# Shaping a minibinder interface on an Actinomycetes protein

The target was a pyridoxamine 5'-phosphate oxidase N-terminal domain-containing protein from Actinomycetes, possibly one domain of it: MTAEAAFVPIRAALAEAADYWVCTVRADGRPHTVPVWGVWWRDSLVFSTVGGSVKARNLRGNARASVHLSSAQEVVILDGTAAEVTDEAELAEIGALFDAKYAGGAAGSYDLVTARQHGMAICAVRAEVVRQWTSDDMFRSRRFSFAADGSLSLAEAGLPAVAEQVA

The starting design was a 79-residue minibinder: MFDKLINKFLKKRGVSEETIEKLEPIVIALALQPLSGELDAKFLKKKMKKLSSEEYRLVVKGAAKVQNEMDDDDDDDDD

Folding the sequences together gives this model.
């Protein structure tokens, strides 16, 4: 199975999740973790937040972020680098994804250009590494690495030989 | 509850009681997202769309005030 094929269901989980936990680093090194609503766009988890919020300020001082889904049994963890989205065409694309996900598909409901003008920040955490496992897969973990050219590589780690012994 | 914090913030800026009643749930929903039930994403989106530019900025600043109180960070006292 190619890395791309293995990532298909994980991409779907990232896109379909209603909310996400975002981890950022304060200027003094203390972690900060809060939930957000968000969308999956161009290999990034994108969320809208108050520009004066702790998470927004943290990302401006240190763009490193971790994002994870809620389940400890079906785990998906994204590590990456955040950037604010400022391009109006890109904001329109992201807004349409928010419309579909959170506004019942009502077109034009999310106007992210206006939101930014009034103090919101639109943050995209670009995936660099995604880790995934499920508790029923013998604690086998997968590590997807995103190359600069957009290609994926996959490394797997798990419990060697345990399944042979059980059988 | 952040009701008193939001009320004080808005009153300091000369906002009428009727407008405080309008804006307070929007400030809460923006500050404390994700929420479910009555203050969910659909509620927040619908209400933010109808705000004047001045009301929108007040809501965003109010939400920052609430989030800073929650996160125990240095107080942001710019208005």
């Amino acid at each position: 199975m190619t890395a791309e094929a293995a990532f298909v269901p994980i991409r779907a989980a990232l896109a379909e999740a209603a909310d996400y936990w975002v981890c950022t680093v304060r200027a003094d090194g203390r972690p900060h973790t809060v939930p957000v609503w968000g969308v999956w766009w161009r290999d990034s988890l994108v969320f809208s937040t108050v520009g004066g919020s702790v998470k927004a300020r943290n990302l401006r001082g240190n763009a490193r972020a971790s994002v994870h889904l809620s389940s400890a049994q079906e785990v998906v963890i994204l590590d990456g680098t955040a950037a604010e989205v400022t391009d109006e065409a890109e904001l329109a694309e992201i807004g349409a994804l928010f419309d579909a996900k959170y506004a019942g598909g009502a077109a034009g409901s999310y106007d992210l250009v206006t939101a930014r003008q009034h103090g919101m920040a639109i943050c995209a955490v670009r995936a660099e590494v995604v880790r995934q496992w499920t508790s029923d897969d013998m604690f086998r973990s997968r590590r997807f690495s995103f190359a600069a050219d957009g290609s994926l590589s996959l490394a797997e780690a798990g419990l060697p030989a345990v399944a042979e012994q059980v059988a | 509850m952040f009701d008193k914090l939001i009320n004080k913030f808005l009153k300091k800026r000369g906002v009428s009681e009727e407008t405080i009643e309008k804006l307070e749930p929007i400030v809460i929903a923006l500050a404390l997202q994700p929420l479910s039930g009555e203050l969910d994403a659909k509620f927040l989106k619908k209400k933010m769309k109808k705000l004047s530019s001045e009301e929108y900025r007040l809501v965003v600043k109010g939400a920052a005030k609430v989030q800073n109180e929650m996160d125990d960070d240095d107080d942001d006292d710019d208005d």

Three binder helices met the site. Helix 2 set L30 against target V50 and M120, and Q33 and P34 against target W37. Helix 3 reached target W37, Y102, S109 and Y110. Helix 4 ran from target H118 toward H32, V54 and R57, where the binder's acidic tail began. All structures and outcomes described here came from computational prediction rather than measurement.

## The acidic tail and the surface around target W37

Trial 1 introduced D40E and D73E. The variant's predicted affinity was on par with that of the starting sequence, which remained the working design. Binder D40 had only grazed target W37, while D73 had touched target V54 and formed a salt bridge with target R57. Neither glutamate held a steady contact. New contacts, from binder K42 to target A103 and binder N68 to the target G52 backbone, may have compensated.

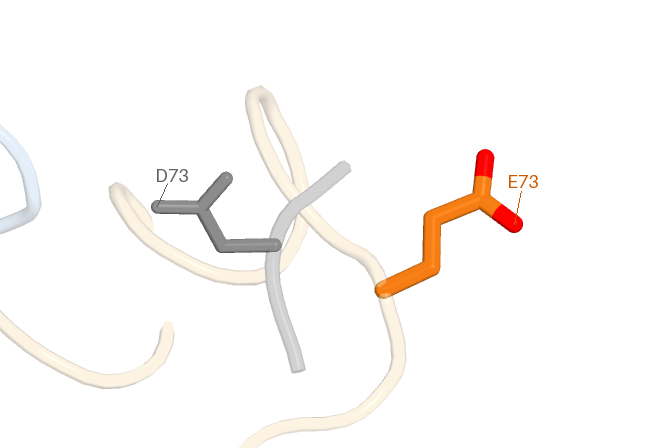
D73E, with the old binder laid onto the new pose, the old side chain gray and the new one orange; target residues, blue in close-ups, are too distant to appear here. Throughout, dashed lines are the polar contacts of just the one model drawn; the discussion ignores those that don't recur across predictions.

Trial 2 combined L35Y, S36L and K45Q. The variant was predicted to be a far better binder and became the working design. Binder L35 had brushed target W37, whereas Y35 lay against target P35, and L36 reached lightly toward target W37 where serine had made no steady contact. Binder Q45 kept the lysine's packing against target S109 and Y110.

Nearby, binder P34 exchanged its packing against target D19 and W37 for a backbone hydrogen bond to W37, and binder K49 bonded to the target G108 backbone. Aromatic rings often stack well on proline, so Y35 plausibly helped, but no mutation's share was isolated.

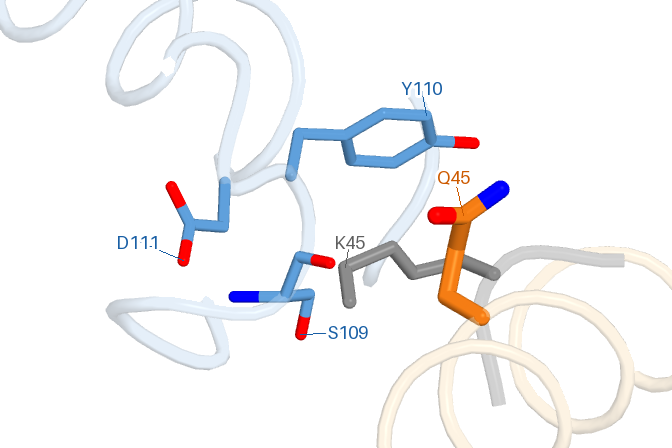
K45Q beside target S109, Y110 and D111.

Trial 3 made L30V, K42E and A63M. In the model, these left the binder far less sticky toward the target, and they were discarded. Binder L30 had rested on target V50 and M120, K42 on target A103, and A63 lightly on target V50. No reliable pose emerged to show new contacts. Shortening the leucine while enlarging the alanine may have spoiled the hydrophobic fit.

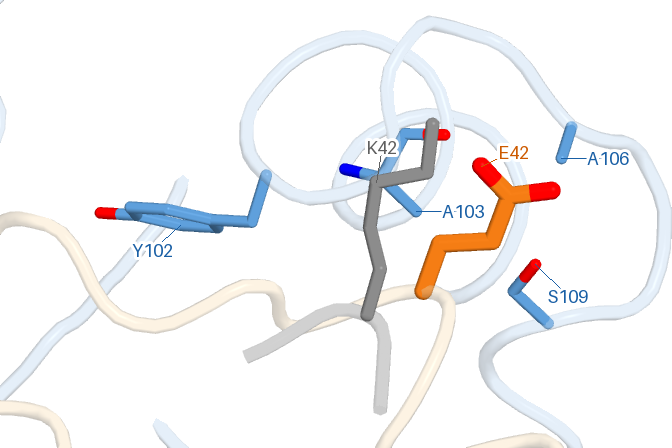
K42E with target Y102, A103, A106 and S109.

## Contacts at target Y110 and G52

Trial 4 paired Q33E with N68R. Predicted binding surpassed that of the working design, and both mutations were carried forward. Binder E33 stayed against target W37, as glutamine had, and added a hydrogen bond to target Y110; a carboxylate is a good partner for a tyrosine hydroxyl. Binder R68 kept the asparagine's hydrogen bond to the target G52 backbone but lost the one to V54, while binder D75 gained a salt bridge with target R57. Either mutation, or both, could have supplied the gain.

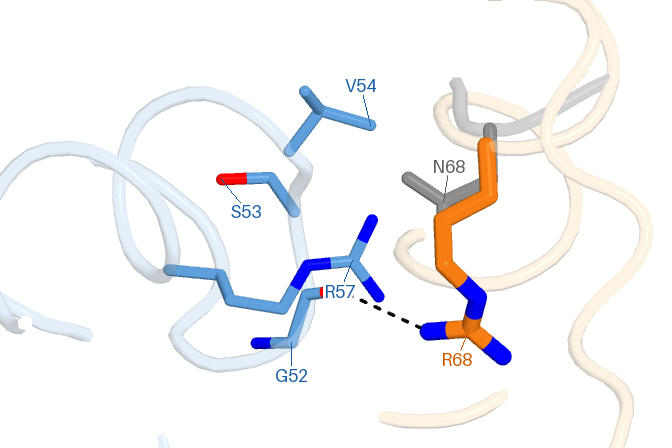
N68R beside target G52, S53, V54 and R57.

Trial 5 introduced Y35L and Q45S. Following these mutations, the modelled complex was less stable, so neither was kept. Binder L35 lost the tyrosine's contact with target P35, and the short S45 reached target Y110 but no longer S109. Hydrogen bonds to target W37, K55 and Y110 also disappeared, and new packing against target Y102 and A103 apparently did not compensate.

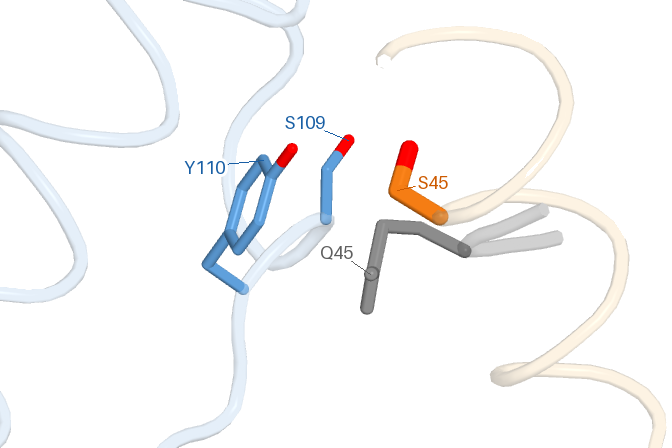
Q45S beside target S109 and Y110.

## Target P35, K55 and H118

Trial 6 combined P34Y, K42W and Y56Q. In silico, affinity declined steeply, and the working design stood. Binder P34 had fitted against target P35 and V36, K42 had skimmed target A103 and A106, and Y56 had covered target A115 and H118. The variant could not be placed with confidence, so crowding at binder position 34 and lost aromatic packing at 56 remained only possible causes.

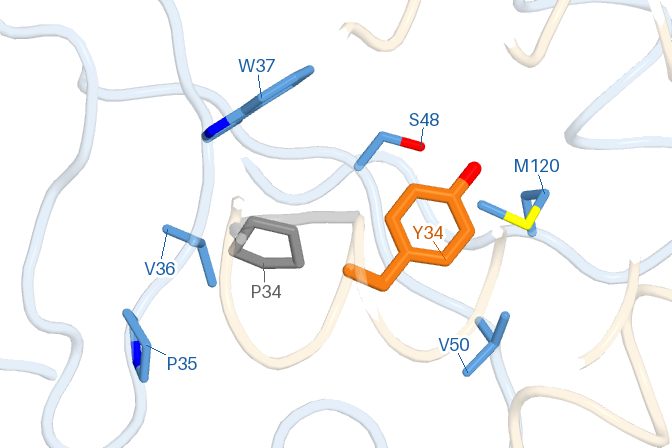
P34Y laid onto the earlier design's pose, with target P35, V36, W37, S48, V50 and M120.

Trial 7 paired S53N with Q67Y. The variant was predicted to be a far worse binder and was set aside. Binder S53 had hydrogen-bonded to target H118, and binder Q67 to target K55. The new pose was uncertain, but hydrogen bonds depend on distance and direction, which the larger replacements may not have matched.

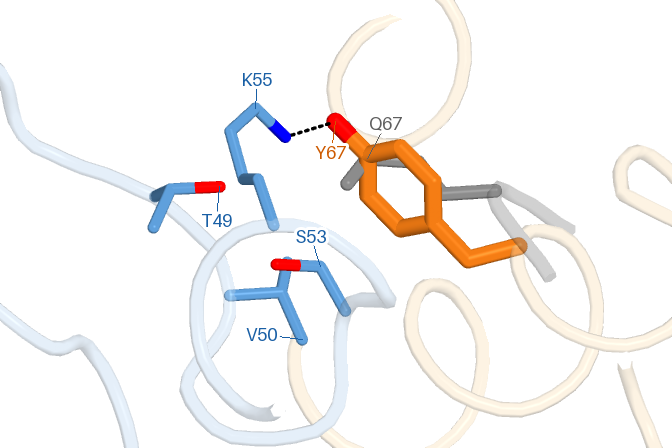
Q67Y with target T49, V50, S53 and K55.

Trial 8 made E24I, K47Q and R57K in the binder. These rendered it about as sticky as the working design in the model and were not adopted. Binder positions 24 and 47 had no lasting target contact before or after. Binder K57 lay against target H118 as arginine had, suggesting that either long, basic side chain served. Binder S53 stopped packing against that histidine without evident cost.

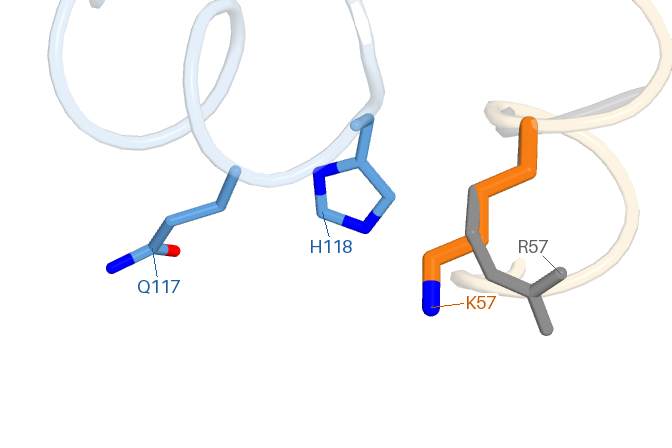
Binder R57K beside target Q117 and H118.

## The surface from target P35 to V50

Trial 9 introduced P34D and Q45V. Predicted binding trailed far behind that of the working design, which was retained. The pose shifted: binder D34 touched target V34 and formed a salt bridge with target K55, replacing the proline's contacts with target P35, V36 and W37. Binder V45 still met target S109 and Y110, but binder Y35 lost its packing, and binder E33 and K49 lost their hydrogen bonds. The new salt bridge apparently could not repay the disruption around it.

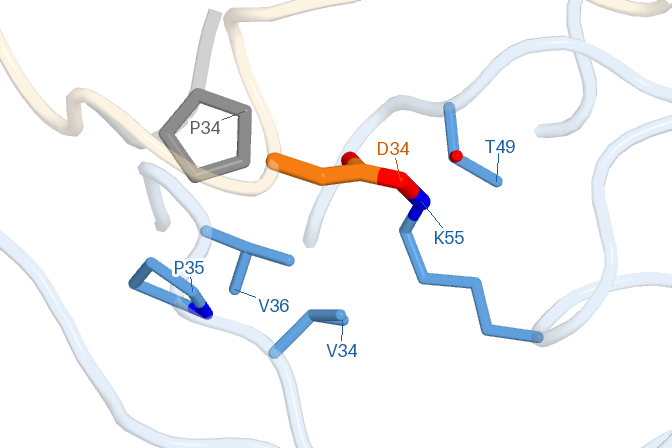
P34D, with the old binder laid onto the new pose, among target V34, P35, V36, T49 and K55.

Trial 10 paired V60W with A63V. The resulting complex was computed to be far less stable, and both were dropped. Binder V60 had nestled against target V50, G119 and M120, with A63 just reaching target V50. No dependable pose was found; the added bulk may have held helix 4 away from this surface.

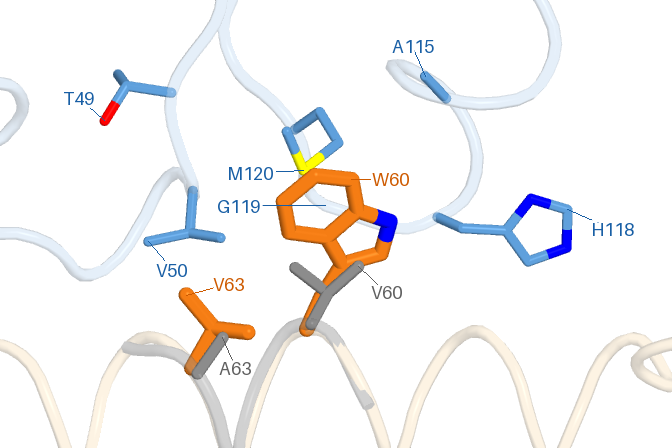
V60W and A63V laid onto the earlier design's pose, with target T49, V50, A115, H118, G119 and M120.

## The target arginines beside the tail

Trial 11 combined D3E, E24I and D73E. Computed affinity was level with that of the working design, which stayed unchanged. Binder positions 3 and 24 still made no steady contact. Binder E73 kept the aspartate's contact with target V54 but switched its salt bridge from target R57 to R26, and binder D75 lost its bridge too. As in trial 1, the tail's exact pairing seemed to matter little.

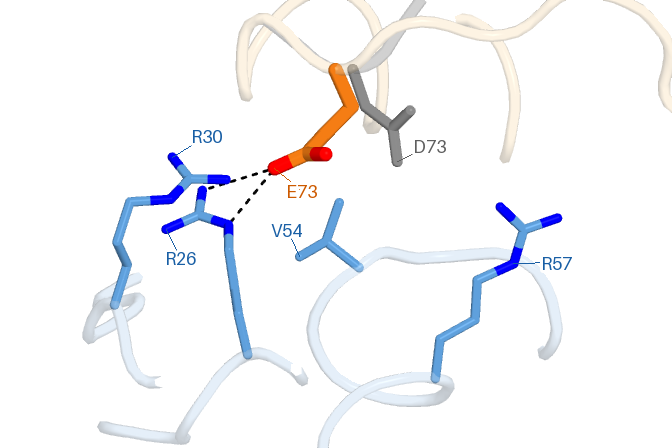
D73E with target R26, R30, V54 and R57.

## The end of binder helix 2

Trial 12 made E33W, P34I and G37M. The variant was expected to be a far worse binder and was discarded. All three original binder residues had touched target W37, G37 only faintly, and E33 had bonded to target Y110. Without a trustworthy pose, crowding around the target tryptophan and loss of the carboxylate were plausible but unconfirmed explanations.

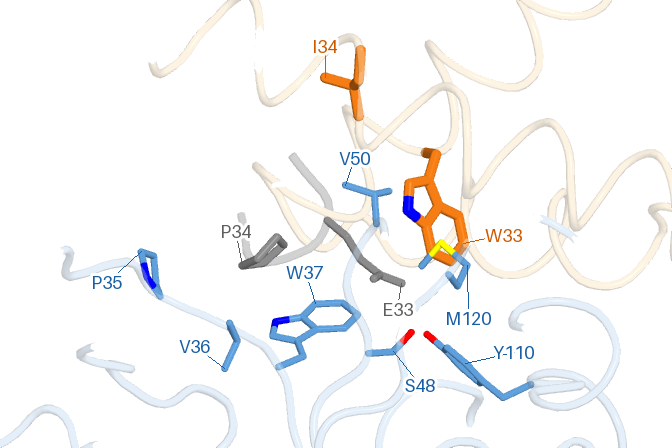
P34I and E33W laid onto the earlier design's pose, with target P35, V36, W37, S48, V50, Y110 and M120.

Trial 13 introduced P34V, Y35I and V60S. These made the modelled binder far less sticky and were not kept. Binder P34 and Y35 had both pressed against target P35, and binder V60 against the patch around target M120. New contacts could not be assigned. Hydrophobicity alone may not have replaced the two rings, and serine probably suited the nonpolar patch poorly.

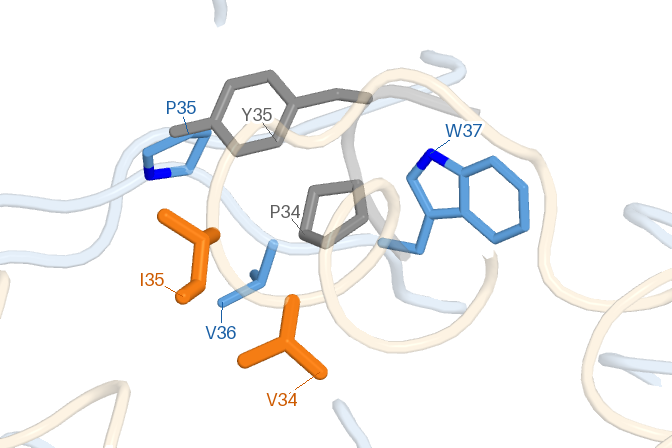
P34V and Y35I laid onto the earlier design's pose, with target P35, V36 and W37.

## The faces of binder helices 3 and 4

Trial 14 combined S53Y, R57H and R68N in the binder. Predicted binding fell far short of the working design's, so none was adopted. Binder Y53 touched target H118 without the serine's hydrogen bond, and H57 only grazed the histidine that arginine had packed against. Binder N68 bonded to the backbone of target V54 as well as G52, while binder D75 lost its salt bridge. A poorer fit around target H118 probably contributed, although the reversion at 68 may also have mattered.

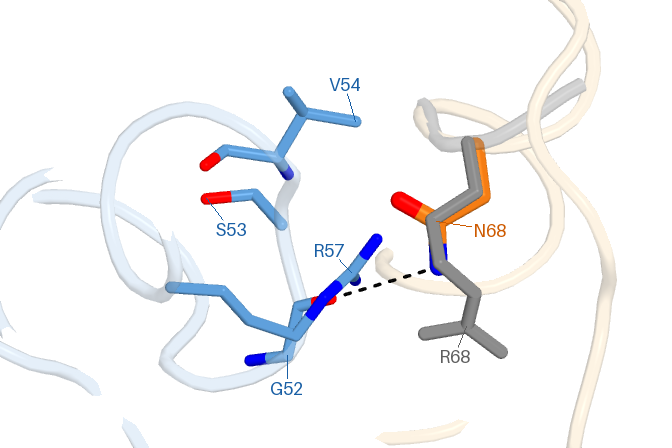
R68N beside target G52, S53, V54 and R57.

Trial 15 made A41L, Y56T and A63G. Afterward, the predicted complex was far less stable, and the working design stood. Binder A41 had sat against target W37, Y56 against target A115 and H118, and A63 at the edge of target V50. The variant had no convincing pose. Leucine may have crowded the tryptophan, threonine offered less packing surface, and glycine may have loosened helix 4.

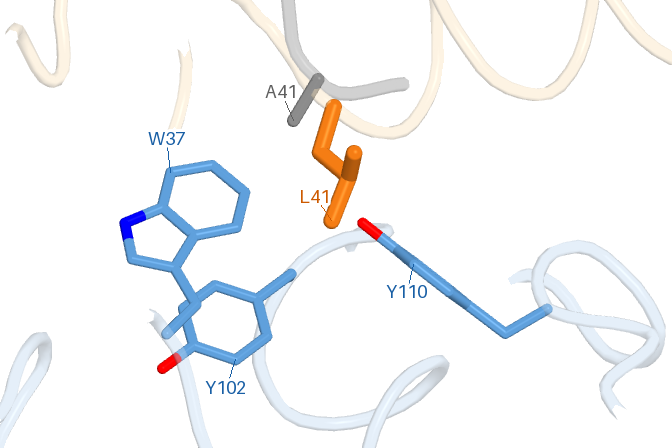
A41L laid onto the earlier design's pose, with target W37, Y102 and Y110.

Trial 16 introduced Q45V, A63V and A64F. In silico, affinity dropped sharply, and the mutations were rejected. Binder Q45 had contacted target S109 and Y110, A63 had brushed target V50, and A64 had fitted against target V50 and G52. The pose was unresolved, but phenylalanine may have lacked room, and valine generally favors helices less than the residues it replaced.

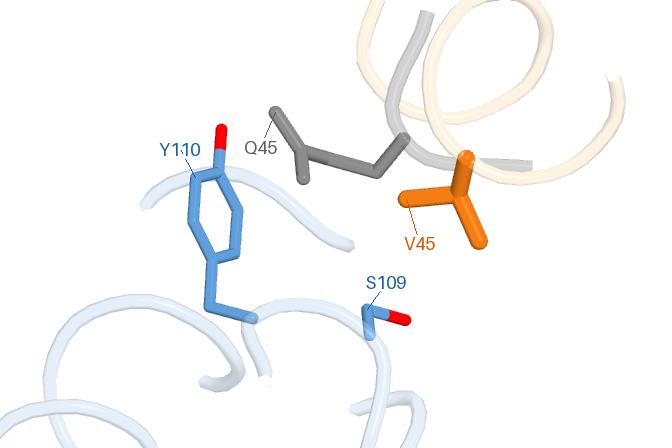
Q45V laid onto the earlier design's pose, with target S109 and Y110.

## The whole interface

The best design came from trial 4, carried Q33E, L35Y, S36L, K45Q and N68R, and had a confidently modelled interface with far better predicted binding than the start: MFDKLINKFLKKRGVSEETIEKLEPIVIALALEPYLGELDAKFLQKKMKKLSSEEYRLVVKGAAKVQREMDDDDDDDDD

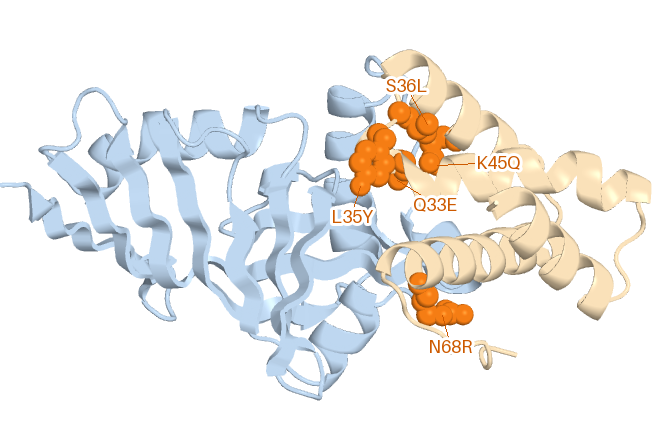
The final complex, with the target pale blue, the binder pale orange and side chains that differ from the start shown as orange spheres.

Around target P35, W37 and Y110, the predictions favored a binder with glutamate at 33, proline at 34, tyrosine at 35, leucine at 36, a small residue at 41 and glutamine at 45. Over target V50 and M120, they favored moderate aliphatic side chains at binder positions 30 and 60, with alanines at 63 and 64. Target H118 was best served by a small hydrogen-bonding residue at binder position 53, an aromatic ring at 56 and arginine or lysine at 57. Binder K49, Q67 and R68 supplied further hydrogen bonds, and position 73 tolerated either acidic residue.

The predictions disfavored variants that replaced binder P34, added bulk at 41, 53, 60, 63 or 64, or trimmed the packing side chains at 30, 35, 56 or 60. Because mutations always came in groups, each preference for a single position remained an inference.